# Exploring a nanobody interface with a PepSY-like protein

The target was a putative beta-lactamase-inhibitor-like, PepSY-like domain-containing protein from unclassified Bacteroidota.

Target sequence: MKKMILAVLILSVTTASAQKISANKVPAVVSKAVDQKFPDAQALKWERENDNFEANFKDGLKNRSVLVAPSGKIMEVETAIGTASLPAKVREYVSANYKNAKIKEAAEIVQASGEMNYEAEVNGMDLLFSSKGTFIKAVKD

Starting nanobody, numbered sequentially along the chain: DVQLQASGGGSVQAGGSLRLSCVASQNISSIGLVGWYRQVPGSQRERVALISNSFSMYAGSVEGRFTISRDNAKNSIYLQMNNLKPEDSAVYYCRAGDDPDYWGQGTQVTVSS

Modelled complex:
């Protein structure tokens, strides 16, 4: 219920108001948390997302989005993945419910709680799935 | 049901290393998140490490000393534990999935000072 991705993703997606901010406006504890966890981060960009901070960066070949609380706690790590890496149930759901549409982007989302989800972008919608590939919701991107 | 068999525990001096293994009875490649937990008698199980296909996370007390890995072809989850400390002594349990959860029976790690 409260630990479900729905609450976090709804807040993130429904606000659609993530604002780019310069690195010098990011609290030191927040930037340190990202630097310590991802020491090889490149092309780091920051956004303010409600009361939290989102770091977007390249980590080797992976594109990551990391949500960090003002305390420096890493709340969520989203990693772009190939669409072929999505569970088969995700691709089956999209095929059945979004005829002739293609999955544009895919991601893994790991929460601080240890919960995991998949996200697939289809027709300007972010489709959220459980770790087993069961559909949860669609939210406009 | 998936059955998980943990092994690799034992007794070691502080500063030593151990490698834990967890073998699943059937294919776990579709399980996106797997991990290791530990428990000291009288306490709740605590998360030690989790790994997906793209990301791993660790408890702060083990960061930099422990490395989790998975081999989907062998249906196996591993925990390399280096620079062990007495406070790492616990029963270690592997876990697969998040609904339903599958748990191993655990393997004892004892670190002497």
């Amino acid at each position: 219920m409260k630990k479900m991705i729905l609450a976090v993703l709804i807040l993130s997606v429904t606000t659609a108001s993530a604002q780019k901010i310069s690195a010098n406006k990011v609290p030191a504890v927040v930037s340190k948390a990202v630097d310590q966890k991802f020491p090889d981060a490149q092309a780091l960009k920051w956004e303010r997302e409600n009361d939290n901070f989102e770091a977007n960066f390249k980590d080797g070949l992976k594109n990551r989005s990391v949500l960090v609380a003002p305390s420096g706690k890493i709340m969520e790590v989203e990693t772009a993945i190939g669409t072929a890496s999505l569970p088969a149930k995700v691709r089956e759901y999209v095929s059945a419910n979004y005829k002739n549409a293609k999955i544009k982007e895919a991601a893994e989302i790991v929460q601080a709680s240890g919960e995991m989800n998949y996200e697939a972008e289809v027709n300007g919608m972010d489709l959220l799935f459980s770790s087993k590939g069961t559909f949860i919701k669609a939210v406009k991107d | 049901d998936v059955q998980l068999q943990a092994s690799g525990g034992g007794s070691v001096q502080a500063g030593g290393s151990l490698r834990l293994s967890c073998v699943a009875s059937q294919n776990i490649s579709s399980i996106g998140l797997v991990g290791w937990y530990r428990q000291v008698p009288g306490s709740q199980r605590e998360r030690v490490a989790l790994i997906s296909n793209s990301f791993s996370m660790y408890a702060g007390s083990v960061e930099g000393r422990f490395t989790i890995s998975r081999d989907n072809a062998k249906n196996s989850i591993y925990l390399q534990m280096n620079n062990l400390k007495p406070e790492d002594s616990a029963v270690y349990y592997c876990r697969a999935g998040d609904d339903p959860d599958y748990w191993g029976q655990g393997t004892q790690v004892t670190v002497s000072s």

All structures and effects described here came from computation, not from experiment.

## CDR2 at the target's Glu108

The first mutant, Ser52Asn in the nanobody's CDR2, was predicted to weaken binding greatly. Ser52 had formed a hydrogen bond with Glu108, on a strand of the target, and with asparagine the complex could not be modelled reliably. Asparagine also donates hydrogen bonds, but its larger amide may not have fitted where the small hydroxyl did. The starting design remained the running best.

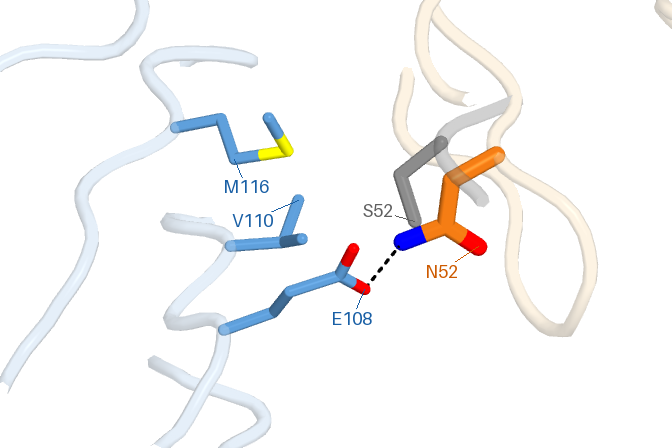
Ser52Asn, with the old side chain in gray, the new one in orange, and the target's Glu108, Val110 and Met116 in blue. Dashes in these pictures mark polar contacts in a single prediction; the discussion ignores those that don't recur across predictions.

## CDR3 at the target's Ser131 and Lys132

Asp98Asn, in CDR3, was computed to be unfavorable and was dropped. Asp98 had made a hydrogen bond to Ser131 in a target loop, and asparagine kept it while adding another to the target's Glu115. The contacts therefore did not explain the decline. Since the side chains are nearly the same shape, the lost negative charge may have mattered.

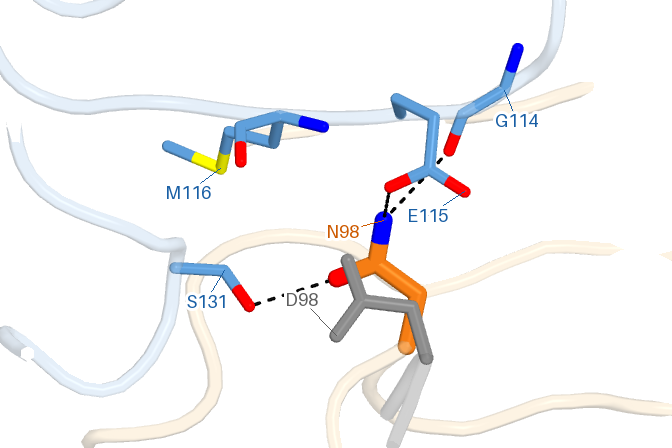
Asp98Asn beside the target's Glu115, Met116 and Ser131.

With Pro100Gly, predicted affinity stayed about the same, so proline was retained. Its ring, also in CDR3, had rested against the target's Lys132, whereas glycine made no lasting contact. Neither that contact nor proline's rigidity appeared to contribute much.

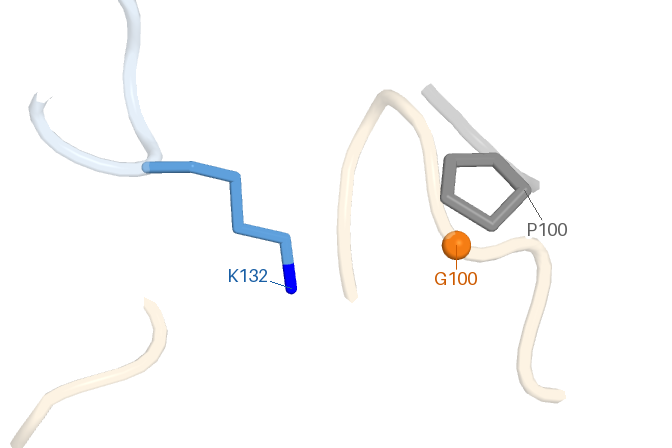
Pro100Gly near the target's Lys132.

## CDR1 and CDR2 at the hydrophobic surface

The next mutant combined Leu33Ile in CDR1 with Phe55Tyr in CDR2 and was expected to be a much stronger binder. Isoleucine lay against the target's Met116, as leucine had. Tyrosine kept phenylalanine's target partners, Lys37, Phe38, Val77 and Val110, and the binder's Ser54 gained a backbone hydrogen bond with the target's Glu108.

A subtle change in shape may have seated the loops better, but neither substitution was tested alone, so neither could take the credit. Both went into the new running best.

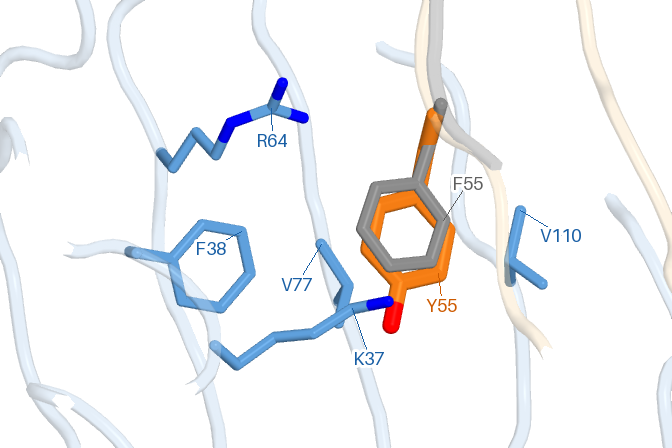
Phe55Tyr among the target's Lys37, Phe38, Val77 and Val110.

## The CDR3 edge

Making Asp99Val and Tyr102Val together in CDR3 left predicted affinity essentially unchanged, and neither was kept. Both original residues had only grazed the target's Lys132. Val99 settled against that lysine, Val102 made no persistent contact, and the binder's Pro100 lost its own contact with it. The loop seemed to have traded one modest interaction for another.

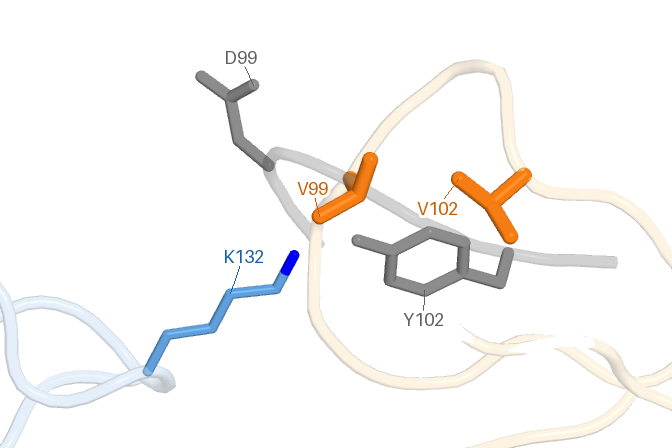
Asp99Val and Tyr102Val near the target's Lys132.

The pair Pro100Leu and Tyr102Phe was computed to be roughly neutral, leaving the running best as it was. Neither new side chain maintained its predecessor's contact with the target's Lys132, and the binder's Asp98 lost its hydrogen bond to the target's Ser131. These losses cost little, suggesting that this target loop was a minor part of the interface.

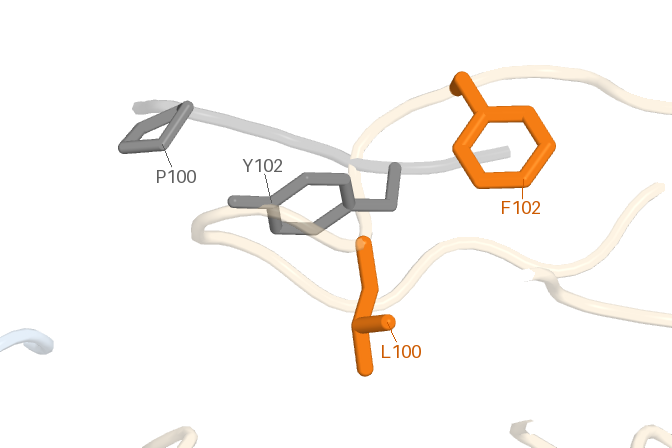
Pro100Leu and Tyr102Phe, with the old binder laid onto the new pose and no target residue close enough to draw.

## Around the target's Lys37 and Lys132

Tyr55Arg in CDR2 sharply decreased predicted affinity and was discarded. Tyrosine had nestled against the target's Lys37, Phe38, Val77 and Val110, while the arginine mutant had no dependable placement on the target. A likely reason was that arginine brought a positive charge to a largely hydrophobic patch, next to a lysine of the same charge.

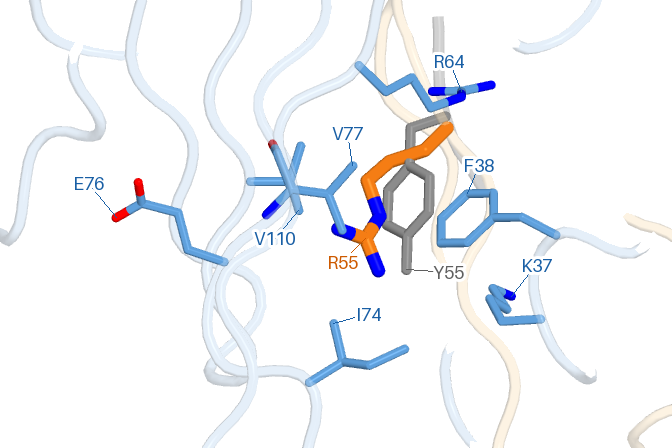
Tyr55Arg laid onto the earlier design's pose, with the target's Lys37, Phe38, Arg64, Val77 and Val110.

Back in CDR3, the Pro100Arg mutant was expected to bind about as well as the running best, and it was not adopted. Proline's contact with the target's Lys132 disappeared, and arginine found no steady partner. Unlike position 55, this site probably let a charged side chain remain in water.

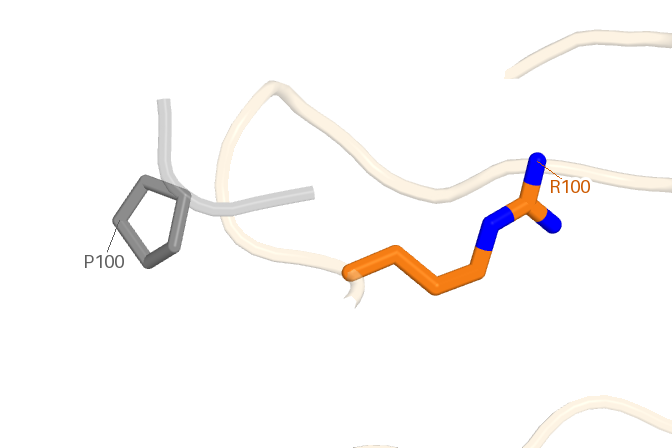
Pro100Arg, with the old binder laid onto the new pose and no target residue within drawing range.

Tyr58Phe, in CDR2, was predicted to make little difference to binding, so tyrosine stayed. Either ring only brushed the target's Lys37. The substitution removed just a hydroxyl, which apparently did little at the interface.

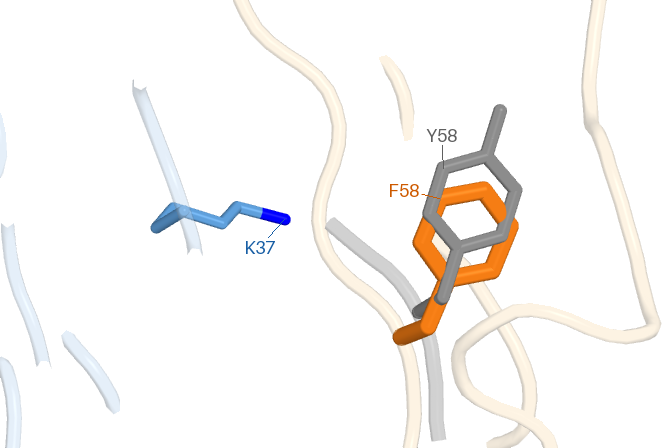
Tyr58Phe beside the target's Lys37.

Tyr55Val was predicted to strengthen binding, and it gave the new running best. Valine kept the hydrophobic contacts with the target's Phe38, Val77 and Val110 but no longer reached its Lys37. Nearby, the binder's Met57 gained contact with Val110. In the nanobody framework, Glu63 lost its salt bridge to the target's Lys37, and Arg47 lost its hydrogen bond to the target backbone at Ser113.

An aromatic ring was evidently unnecessary. A compact nonpolar side chain may have let CDR2 fit the patch well enough to outweigh the polar losses.

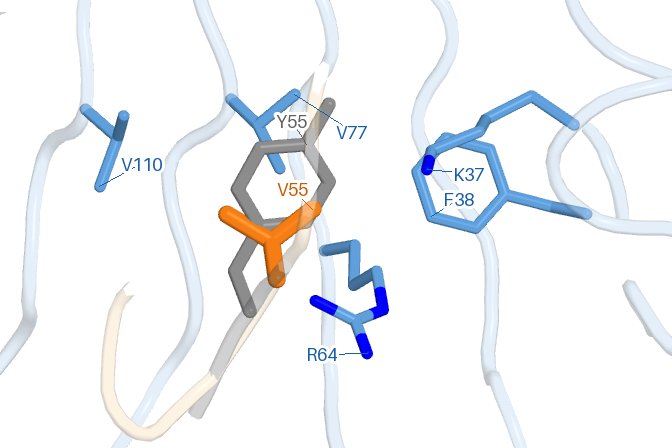
Tyr55Val with the target's Lys37, Phe38, Val77 and Val110.

## CDR2 along the target's strands

Combining Leu50Arg and Ser52Phe in CDR2 was computed to be highly unfavorable, and neither was carried forward. Leu50 had lain against the target's Gly114 and Ser52 had bonded to its Glu108, but the mutant yielded no trustworthy model of the complex. Phenylalanine replaced a hydroxyl with a bulky ring, while arginine put a charge at a nonpolar contact. Either or both could have been responsible.

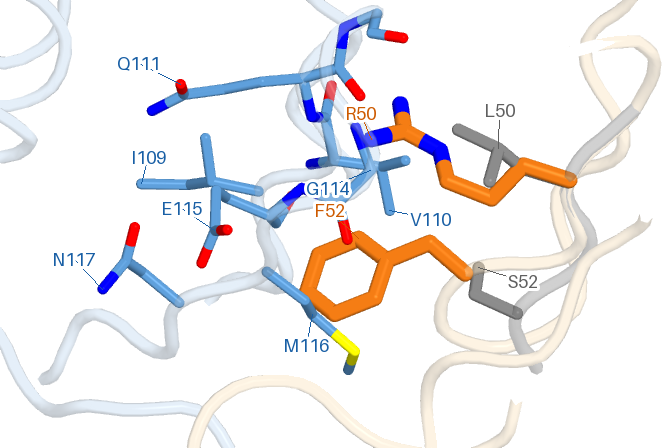
Leu50Arg and Ser52Phe laid onto the earlier design's pose, near the target's Val110, Gly114 and Met116.

Predicted affinity increased with Met57Leu, which joined Ile33 and Val55 in the running best. This CDR2 methionine had touched the target's Val77, Val110, Gln111 and Ala112, whereas leucine kept only Val77. The contacts alone did not account for the gain. Leucine is shorter and less flexible, so it may have been easier to accommodate and had less freedom to lose on binding.

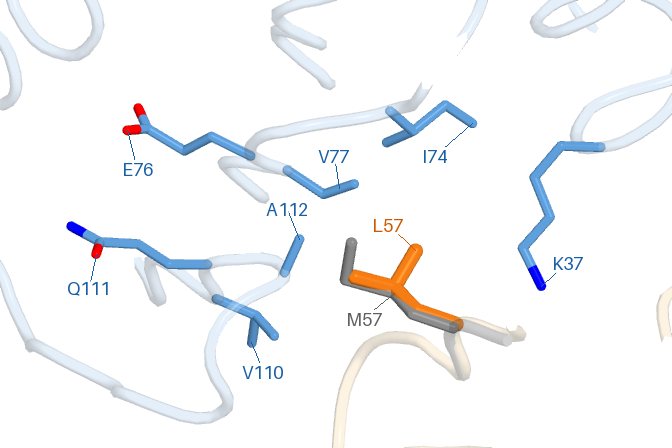
Met57Leu with the target's Val77, Val110, Gln111 and Ala112.

## The target's Ser113 to Met116 stretch

The CDR1 mutant Ile33Arg was expected to be a much weaker binder and was set aside. In the running best, Ile33 sat against the target's Gly114 and Met116. Arginine kept both contacts and added a hydrogen bond to the Gly114 backbone, while the binder's Arg47 and Leu57 gained contacts with the target's Ser113 and Val110, respectively.

However, the nanobody's framework residue Tyr37 lost a hydrogen bond to the target backbone at Ser113. Its Asp98 also lost contact with the target's Glu115 and a hydrogen bond to the Met116 backbone. The long, charged side chain may have made room for itself at its neighbors' expense.

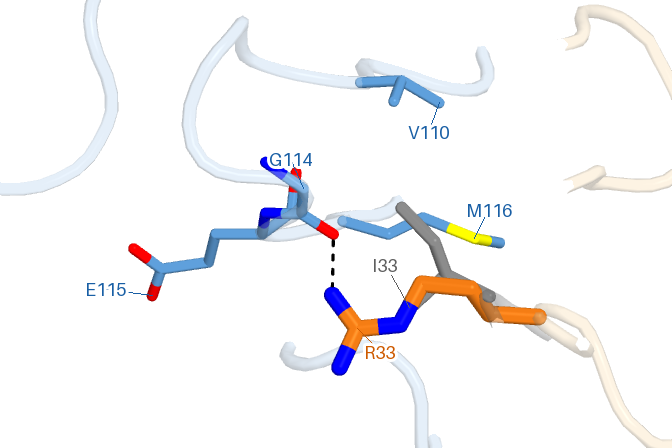
Ile33Arg beside the target's Gly114, Glu115 and Met116.

Ser52Ala in CDR2, together with Asp98Glu in CDR3, was predicted to weaken binding severely, so the running best stood. Ser52 had bonded to the target's Glu108, and Asp98 had engaged its Glu115, Met116 and Ser131. No convincing bound arrangement emerged for the mutant. Alanine removed a hydroxyl and glutamate moved a charge farther out, but their effects could not be separated.

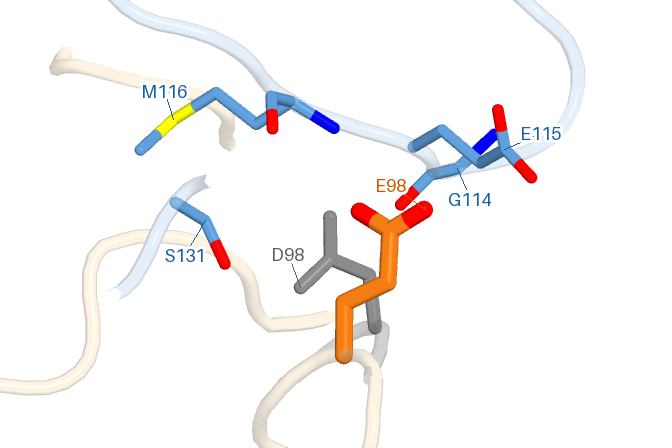
Asp98Glu laid onto the earlier design's pose, with the target's Glu115, Met116 and Ser131.

A mutant carrying Leu57Trp in CDR2 and Pro100Trp in CDR3 showed a large decrease in predicted affinity and was not kept. Trp57 left the target's Val77 for its Val110, Ser113 and Gly114, and formed hydrogen bonds with its backbone at Gln111 and Ala112. Trp100 leaned on the target's Lys132, which proline by then only skimmed.

Meanwhile, the binder's Ile33, Tyr37 and Val55 lost their respective contacts with the target's Gly114, Ser113 and Val77. Crowding at position 57 was a plausible cause, given the earlier tolerance at position 100, but this mutant did not isolate it.

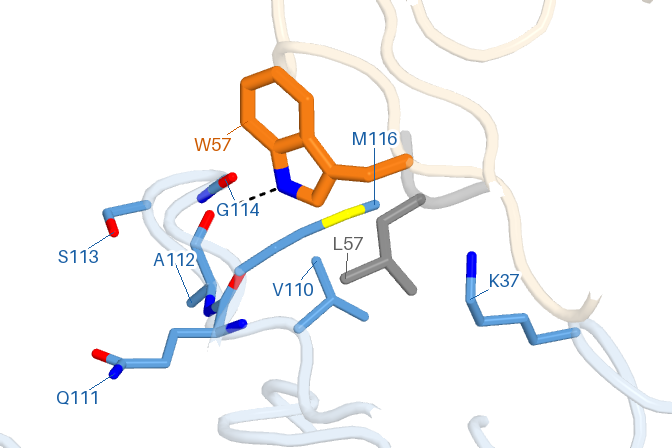
Leu57Trp with the target's Val110, Gln111, Ala112, Ser113 and Gly114.

Ile33Gly was computed to be strongly unfavorable, and isoleucine stayed in CDR1. Where isoleucine had covered the target's Gly114 and Met116, glycine scarcely reached Met116. The binder's Leu57 picked up the target's Val110, but Tyr37 lost its bond to the target's Ser113 and Asp98 its contact with the target's Glu115. Taken with the arginine result, this suggested that a medium-sized hydrophobic side chain here supported the surrounding contacts.

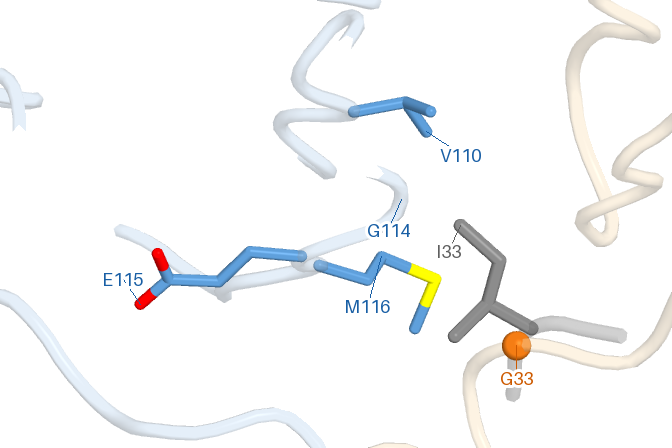
Ile33Gly near the target's Val110, Gly114 and Met116.

With Asp98Gln in CDR3, predicted affinity decreased, and aspartate was retained. Glutamine preserved the contact with the target's Glu115 and the bond to its Met116 backbone, but touched its Ser131 without a hydrogen bond. The binder's Arg95 gained a bond to the target backbone at Gly114, while Ile33 lost contact with that glycine and Tyr37 lost its bond to the target's Ser113. Both neutral amides had now fallen short of aspartate, consistent with a role for its charge.

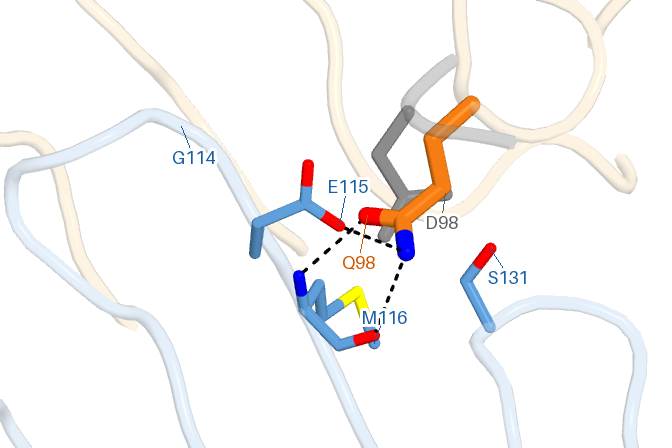
Asp98Gln with the target's Gly114, Glu115, Met116 and Ser131.

## The whole interface

The best design overall carried Leu33Ile, Phe55Val (reached by way of tyrosine) and Met57Leu. Its interface was modelled with confidence, and it was expected to be a much stronger binder than the starting nanobody.

Final sequence: DVQLQASGGGSVQAGGSLRLSCVASQNISSIGIVGWYRQVPGSQRERVALISNSVSLYAGSVEGRFTISRDNAKNSIYLQMNNLKPEDSAVYYCRAGDDPDYWGQGTQVTVSS

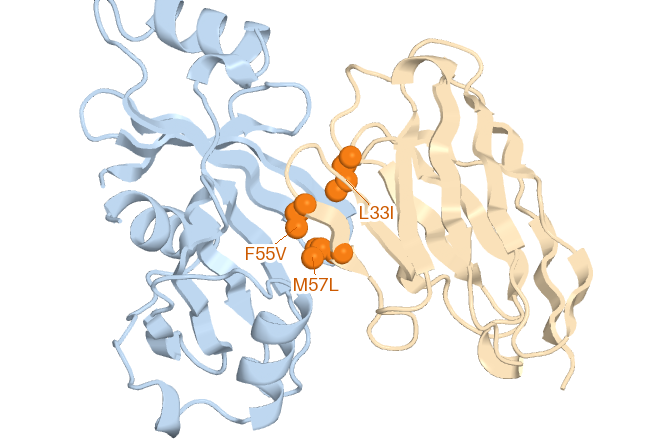
The final complex, with the target in pale blue, the binder in pale orange and the side chains that differ from the start as orange spheres.

The predictions favored moderately sized aliphatic side chains on the binder: isoleucine at 33 against the target's Gly114 and Met116, valine at 55 against its Phe38, Val77 and Val110, and leucine at 57 against its Val77. They also favored short polar residues, with Ser52 bonding to the target's Glu108 and Asp98 to its Met116 backbone and Ser131. The binder's Tyr37, Arg47, Leu50, Ser54 and Ser56 completed the modelled interface, although none was varied alone. Binder positions 58, 99, 100 and 102 tolerated the substitutions tried but offered no gain.

The predictions argued against arginine at binder positions 33 or 55, glycine at 33, asparagine at 52 and neutral amides at 98. Arginine at 50, alanine or phenylalanine at 52, tryptophan at 57 or 100 and glutamate at 98 fared poorly too, but were seen only in pairs. Extra contacts were a poor guide to predicted affinity, and the models favored compact side chains that fitted alongside their neighbors.